Designing a minibinder against a polyketide cyclase

This site on a polyketide cyclase from Streptosporangiaceae poses a problem of mixed chemistry. Aromatic and aliphatic side chains lie among charged groups and exposed backbone, so a binder must cover greasy surface without stranding polar atoms. The binder here is a helical protein of 87 residues. All structures and effects on binding come from computation, with no experiment behind them.

Target sequence: MPELSTSVTVAAQPDAVWAFLRDFNGVGDWHPAMPSSVIEEGCEPDEVGAVRRYAMPDGTLLRERLTAFSDDDRRYSYAIVETTLPLREGSGTIAVDTAPPGGGATITWSVSFLCPPEAERHLEDFMRNVVFGTGMVVLGARFQ

Starting binder: KLEEIEEKIKEINKELAEELAEKQKGKSKEEQKKIKKEVVKKHGKAAKKYLDNLLEKGEITEKEFFELMLLFPFPLFPKAFQKLLKQ

The two are predicted to dock like this:
Amino acid sequence: MPELSTSVTVAAQPDAVWAFLRDFNGVGDWHPAMPSSVIEEGCEPDEVGAVRRYAMPDGTLLRERLTAFSDDDRRYSYAIVETTLPLREGSGTIAVDTAPPGGGATITWSVSFLCPPEAERHLEDFMRNVVFGTGMVVLGARFQ
Amino acid sequence: KLEEIEEKIKEINKELAEELAEKQKGKSKEEQKKIKKEVVKKHGKAAKKYLDNLLEKGEITEKEFFELMLLFPFPLFPKAFQKLLKQ
């Protein structure tokens, strides 16, 4: 079961970074690999239990439920509830911490998933090189 | 040879990410969505042209073509991934 994590340290203050990242429905606005999403059933994007659904033009489905949210801790977690991707289980956490020493912020994005063995290497490569490798560069450049 | 191609892809992805962050600075959420769509489309076309050329020249196999496509942030990832698993 792969568990992948990556971090980037930026000069912006943690509260400023978190104010941007706390929008569970906002990943598609900045992440190169993610399309736009909608929150189902009129929930708020900081409401535990809210589901974001990604609109894929090819009919691919990805629905993820917010499972934990804390402004005090500057983090949220989510889990896949339905997908047509070759994943059986999947979860993730986005966190913003104070960067020692001297201030700034460290952004950490972690994911864990179960998948068929034949898909594992390709999913790990995609997560490392695309999801983390482009997303974290965008955040690093954005919050220098 | 694959290492060189993978390093080129990492450079392309880095350029994409840096351009996106720079162009989105100070923009509204609606403008940021438009900018992302344009930047990703531009780099996606260039990346696909690069991989198509490598495949046509016989420098990569069809399986490698789909594996390398998974290293780009394209909206067509699910289709490419499904094709790779069928091979």

Each step alters the parent sequence, meaning the best binder so far. Substituted residues always belong to the binder, and the partners they touch belong to the target.

The first step is Q32M/L76Q. Gln32, in helix 2, hydrogen-bonds to target Arg142, while Leu76, in a loop, has no steady partner. Predicted affinity is higher, and both substitutions are kept. Met32 packs against target Phe20 and Asp29, whereas Gln76 stays free. New nonpolar contact may outweigh the lost hydrogen bond, though the two substitutions are not separated.

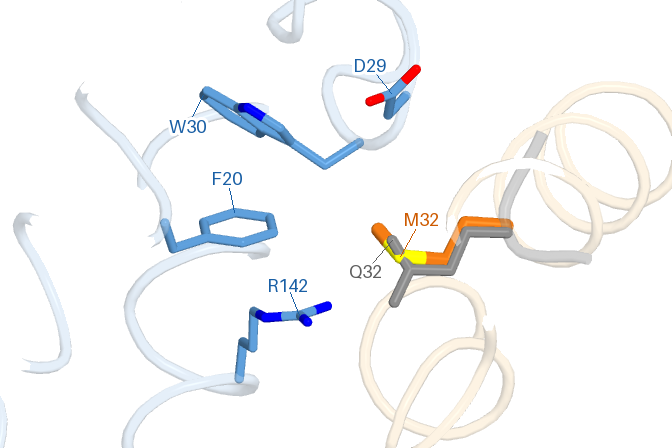
Q32M near target Phe20, Asp29, Trp30 and Arg142, with the old side chain gray, the new one orange and target residues blue. The close-ups each come from a single predicted structure, whose polar contacts are dashed; the text counts only contacts that most of the models share.

In Q24E/P75Q, Gln24 of helix 1 starts out hydrogen-bonded to the backbone of target Asp29, and Pro75 grazes Pro57. The pair is expected to hurt. Gln75 reaches target Pro35, but Glu24 loses the bond, plausibly because a carboxylate cannot donate one.

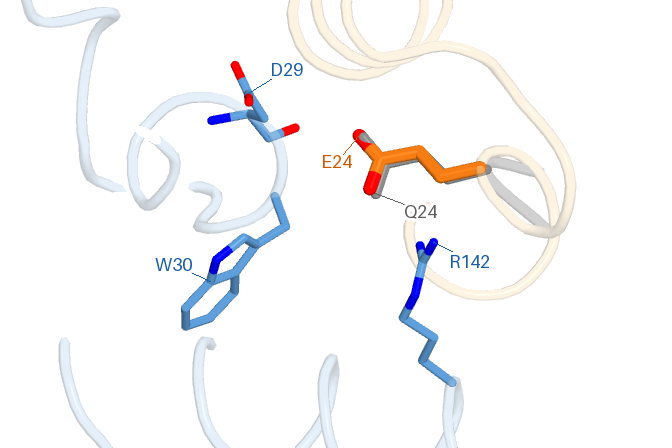
Q24E beside target Asp29, Trp30 and Arg142.

K36Y/K79Y replaces Lys36, which hydrogen-bonds to the backbone of target Gly28, His31 and Met34, and Lys79, which brushes Asp58. Predicted affinity falls. Tyr36 still bonds to that loop but misses Gly28, and binder Lys33 loses its salt bridge to target Asp29. A ring may fit here less well than a slender amine.

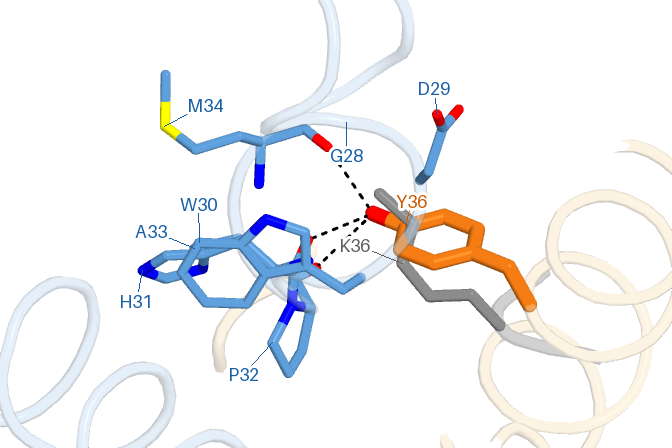
K36Y against the target stretch from Gly28 to Met34.

Next comes L16M/A21L, in helix 1, where Leu16 rests on target Pro32 and Ala21 on Val138 and Ala141. This is expected to hurt binding. Met16 hardly reaches Pro32, Leu21 keeps only Ala141, and nearby contacts disappear, suggesting that extra bulk displaces the helix.

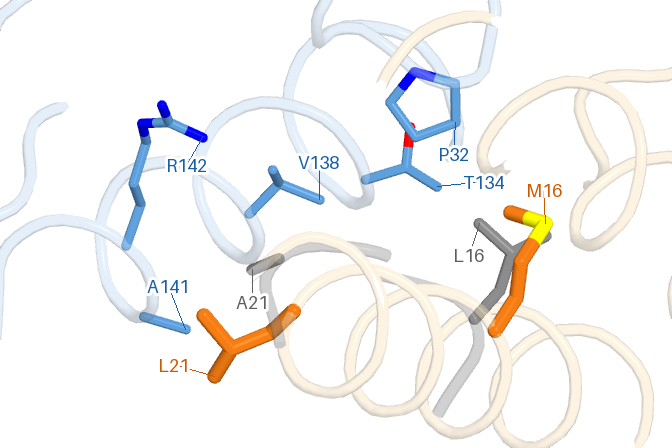
L16M/A21L with target Pro32, Thr134, Val138, Ala141 and Arg142.

E67Q/K79M removes two charges: Glu67 in helix 3 lies against target His122, and Lys79 skims Asp58. Predicted affinity is essentially unchanged, so the parent sequence stays. Gln67 keeps its contact and Met79 has no steady one, so neither charge seems important.

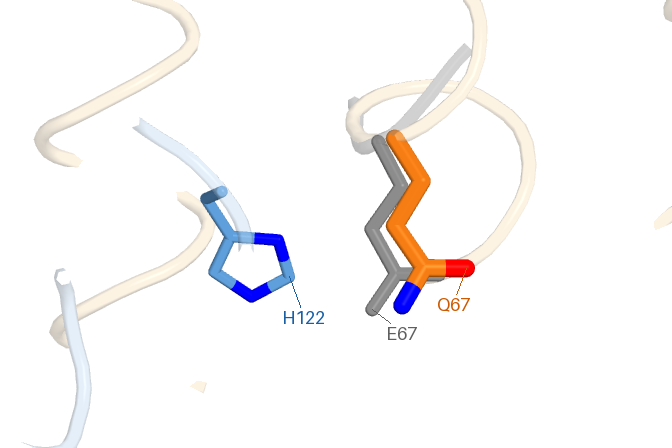
E67Q next to target His122.

Q24L/L71K alters Gln24, bonded to the target Asp29 backbone, and Leu71, which leans on Asn129. The variant has lower predicted affinity. Leu24 meets target Trp30 but cannot hydrogen-bond, and Lys71 makes only glancing contact. Either loss could be responsible.

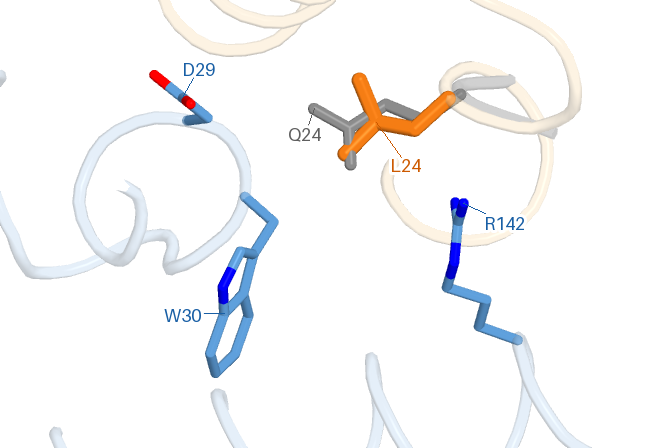
Q24L near target Asp29, Trp30 and Arg142.

A21L/K36T/L70Y/P78S spans all four helices. Ala21 touches target Val138 and Ala141, Lys36 grips the loop around His31, Leu70 covers His122, and Pro78 meets Asp58 and Thr60. Predicted affinity is far lower. No reliable binding arrangement emerges, so the new contacts are unknown and no single substitution can be blamed.

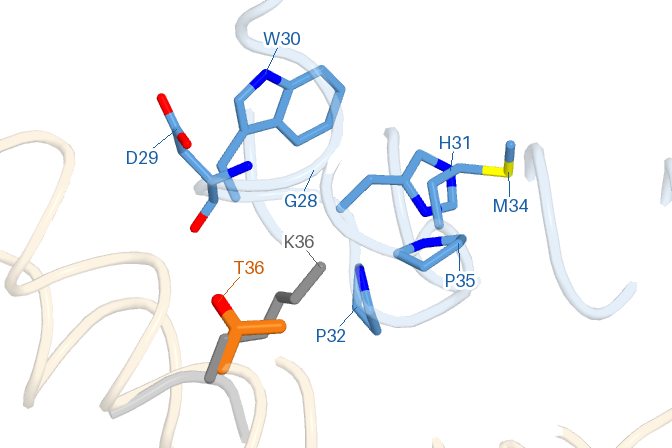
K36T, with the variant overlaid on the earlier design's pose, near target Gly28, His31 and Met34.

E67N/L84V shortens Glu67 and Leu84, both lying against target His122. Predicted affinity holds about level, and neither is adopted. Val84 retains the contact while Asn67 nearly loses it, suggesting that position 67 contributes little.

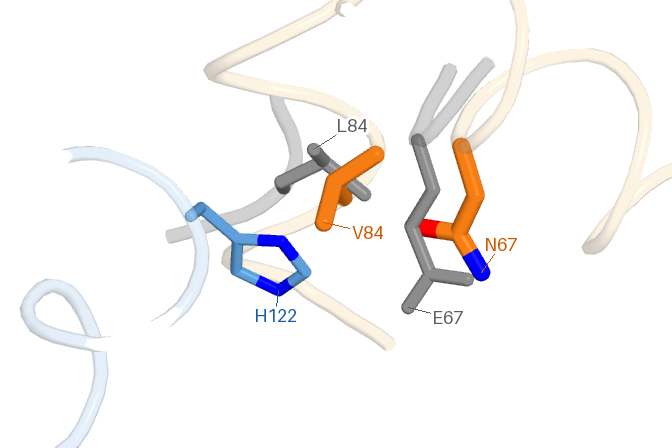
E67N/L84V around target His122.

With K14N/F77K, the outgoing residues are Lys14, just reaching target Val137, and Phe77, in helix 4 against Phe126. There is no appreciable change in predicted affinity, and the parent sequence stands. Asn14 remains peripheral, while Lys77 still lies on Phe126, perhaps using its hydrocarbon stem in place of the ring.

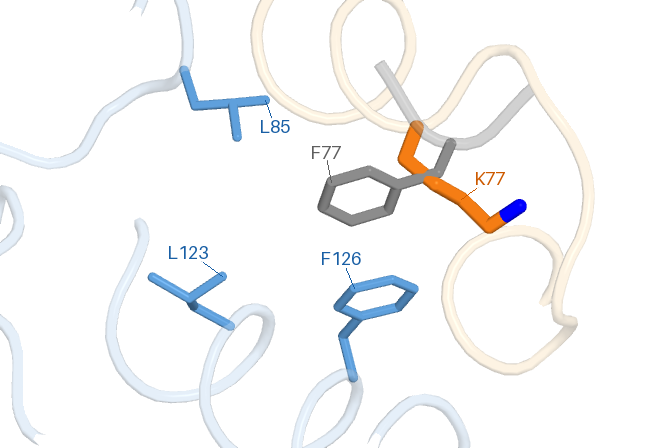
F77K among target Leu85, Leu123 and Phe126.

M32S/F77Y exchanges Met32, on target Phe20 and Asp29, and Phe77, on Phe126. Together they are expected to hurt. Tyr77 keeps Phe126, adds Met56 and bonds to the Ala33 backbone, but Ser32 is too short to reach Phe20, which may be the greater cost.

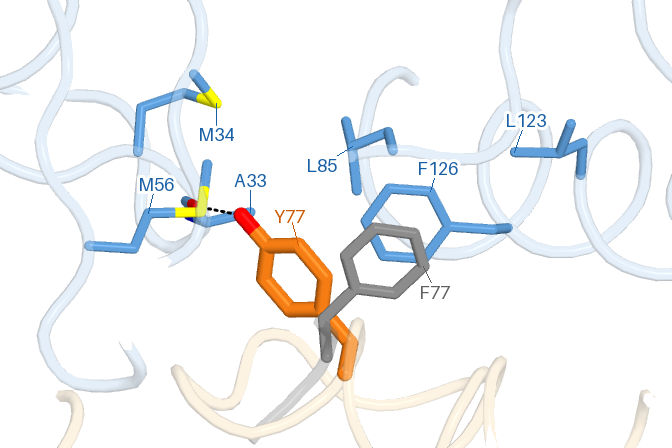
F77Y with target Ala33, Met56 and Phe126.

E30K/M32Q/Q76L/F77S restores the starting residues at 32 and 76. Glu30 and Gln76 have no steady partners, Met32 touches target Phe20 and Asp29, and Phe77 touches Phe126. Predicted affinity drops sharply. Lys30 stays free, Ser77 bonds to target Asp58, and Leu76 takes over Phe126. These gains apparently cannot offset losses around Phe20 and Asp29, including the salt bridge from binder Lys33.

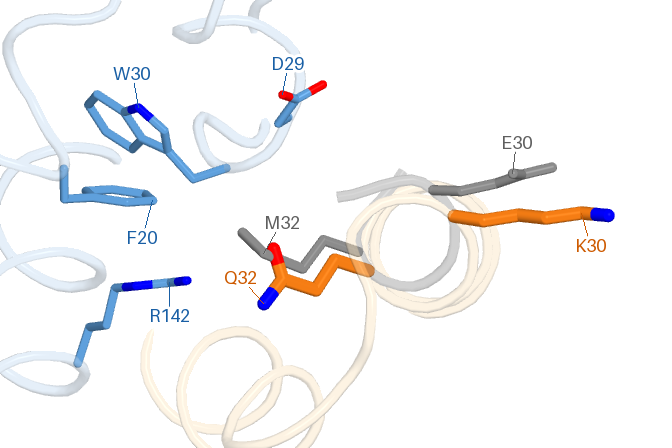
M32Q/E30K near target Phe20, Asp29, Trp30 and Arg142.

L20W/A21M enlarges Leu20, on target Pro32, and Ala21, on Val138 and Ala141. The pair is expected to hurt greatly. Trp20 bonds to the target Trp30 backbone and Met21 reaches Arg142, yet binder Ala17, Gln24 and Lys29 all lose interactions. Crowding along helix 1 is a likely explanation.

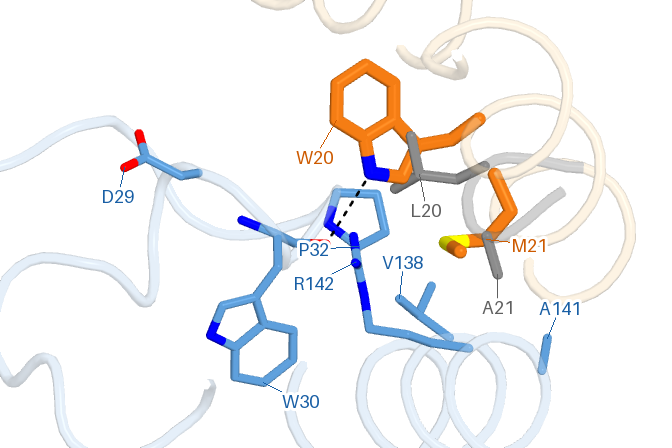
L20W/A21M facing target Trp30, Pro32, Val138 and Arg142.

In A21E/L70G, Ala21 again begins against target Val138 and Ala141, and Leu70 against His122. Predicted affinity is much lower. The complex is too uncertain for its contacts to be read, but burying a charge or putting glycine in a helix could each be costly.

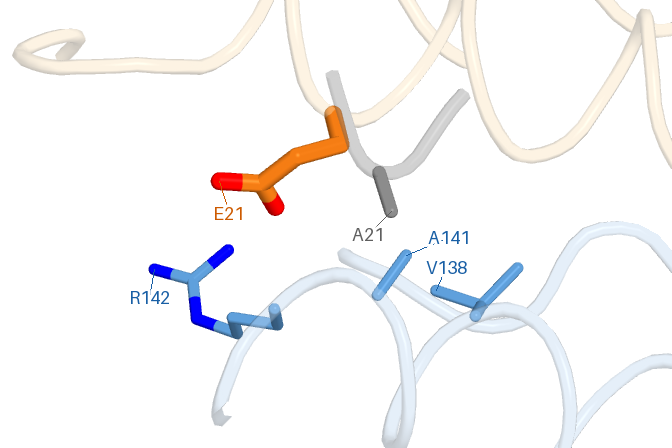
A21E beside target Val138, Ala141 and Arg142.

L16Y/K33N/F72E/F77Y involves Leu16 on target Pro32, Lys33 salt-bridged to Asp29, Phe72 grazing Phe126 and Val130, and Phe77 on Phe126. The set lowers predicted affinity. Tyr16 and Asn33 form hydrogen bonds, and positions 72 and 77 keep their partners. However, the salt bridge goes and binder Val40 and Pro73 leave target Pro32, losses that may outweigh the new bonds.

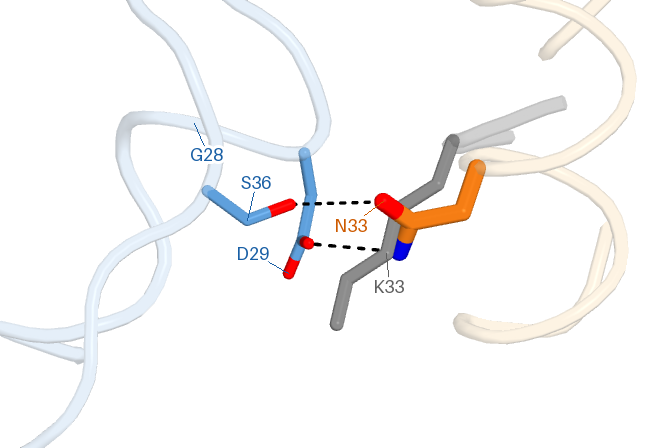
K33N near target Gly28, Asp29 and Ser36.

K36N/F77L changes Lys36, bonded to the backbone of target Gly28, His31 and Met34, and Phe77, against Phe126. It is expected to hurt. Leu77 preserves its contact, but Asn36 loses Met34 and the packing on Trp30, His31 and Pro32. Lysine's reach and charge probably suit this loop better.

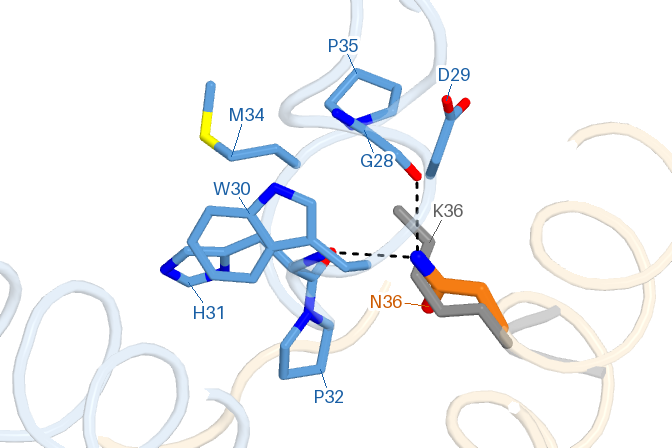
K36N at the target segment from Gly28 to Pro35.

E18L/P78A replaces Glu18, at the edge of target Val137, and Pro78, against Asp58 and Thr60. Predicted affinity rises, and both join the parent sequence. Leu18 settles on Val137, a good nonpolar match. Ala78 hydrogen-bonds to Asp58 through its backbone, presumably using the amide hydrogen that proline lacks. Either could supply the gain.

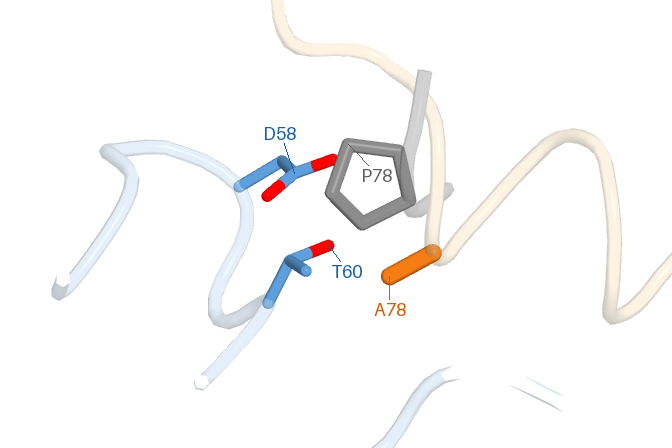
P78A with target Asp58 and Thr60.

In K14Q/K29L/F72H/F77M, Lys14 and Phe72 graze target Val137 and Val130 respectively, Lys29 forms salt bridges with Asp23 and Asp29, and Phe77 lies on Phe126 with its backbone bonded to Asp58. The combination is expected to help, and all four are carried forward. Met77 keeps Phe126, the other three make little contact, and binder Pro73 gains target Val130. With two salt bridges gone, the contacts do not readily explain the improvement.

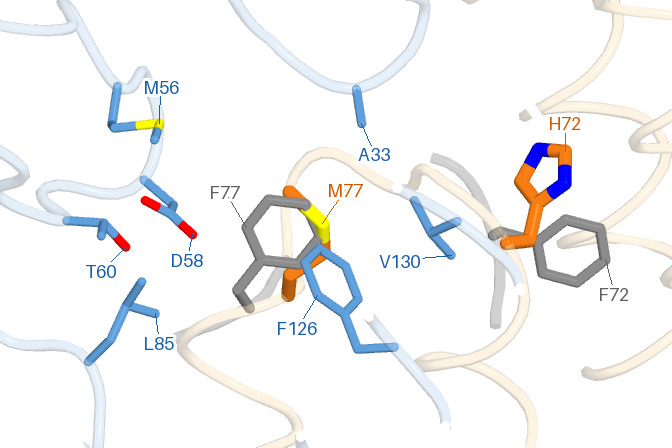
F77M/F72H near target Asp58, Phe126 and Val130.

L18K/M32F/V40A/L85I alters Leu18 on target Val137, Met32 on Phe20 and Asp29, Val40 on Pro32, and Leu85 on Pro86, Glu118 and Ala119. The loss in predicted affinity is large. Ile85 keeps its partners, but Lys18 and Ala40 nearly lose theirs, and Phe32 shifts to Trp30 and Val138. Binder Ala21 also loses its packing, so helix 1 probably sits differently.

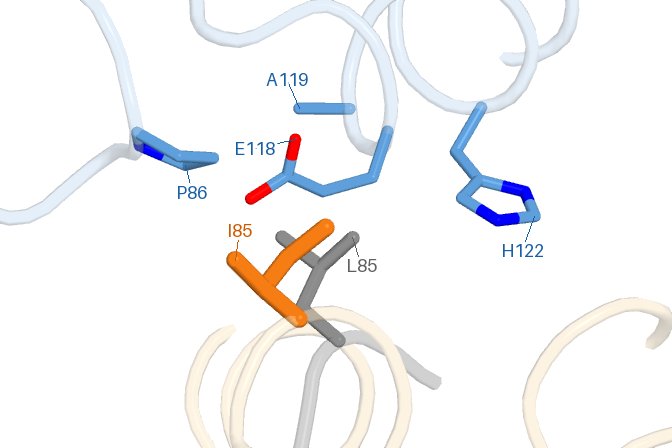
L85I against target Pro86, Glu118, Ala119 and His122.

L18N/L70E/L71A/L85V replaces four leucines: Leu18 on target Val137, Leu70 on His122, Leu71 on Asp125 and Asn129, and Leu85 on Pro86, Glu118 and Ala119. This is expected to hurt badly. Val85 has no steady partner and the others make only faint contact, consistent with smaller or polar side chains leaving the surface uncovered.

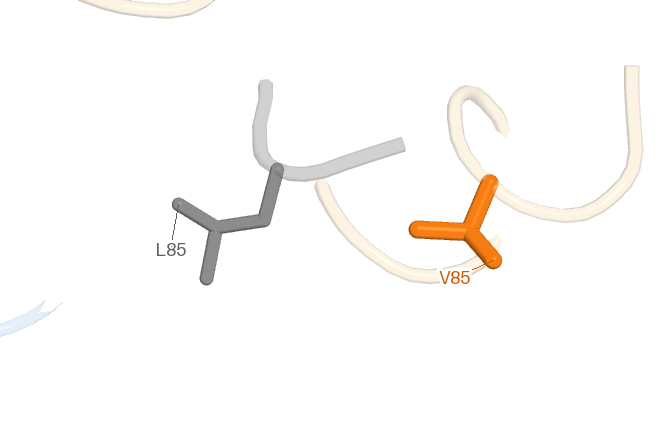
L85V, with the old binder overlaid on the new pose and no target residue near enough to draw.

The best design carries K14Q/E18L/K29L/Q32M/F72H/L76Q/F77M/P78A. Its predicted affinity is far higher than at the start, and its interface is modelled with confidence.

Final binder: KLEEIEEKIKEINQELALELAEKQKGKSLEEMKKIKKEVVKKHGKAAKKYLDNLLEKGEITEKEFFELMLLHPFPQMAKAFQKLLKQ

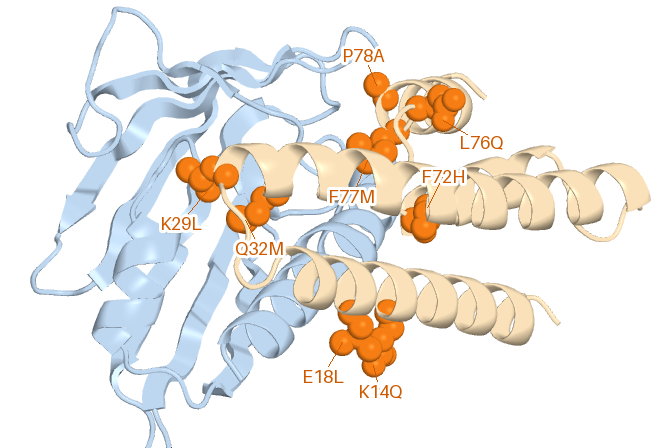
The final complex, with the target pale blue, the binder pale orange and side chains that differ from the start as orange spheres.

The predictions favor broad nonpolar coverage anchored by hydrogen bonds to the target's backbone, although substitutions came in groups and individual preferences remain inferences. For those bonds, the binder does best with Lys36 at target Gly28, His31 and Met34, and Gln24 at Asp29. Binder Leu16, Leu20, Val40 and Pro73 surround target Pro32, while Met32 reaches Phe20. Along helix 1, the favored pattern is leucine at 18 against target Val137 and a small alanine at 21 against Val138 and Ala141.

Across the site, binder Leu70, Leu71, Phe81 and Leu85 cover the target around Pro86, His122 and Asn129, and Ala78 offers its backbone to Asp58. Position 77 accepts several long or aromatic side chains against target Phe126, and positions 67 and 79 appear tolerant. The predictions argue against bulk or charge at 21, replacing Gln24 or Lys36, and trading nonpolar packing for short or polar side chains, even when new hydrogen bonds appear.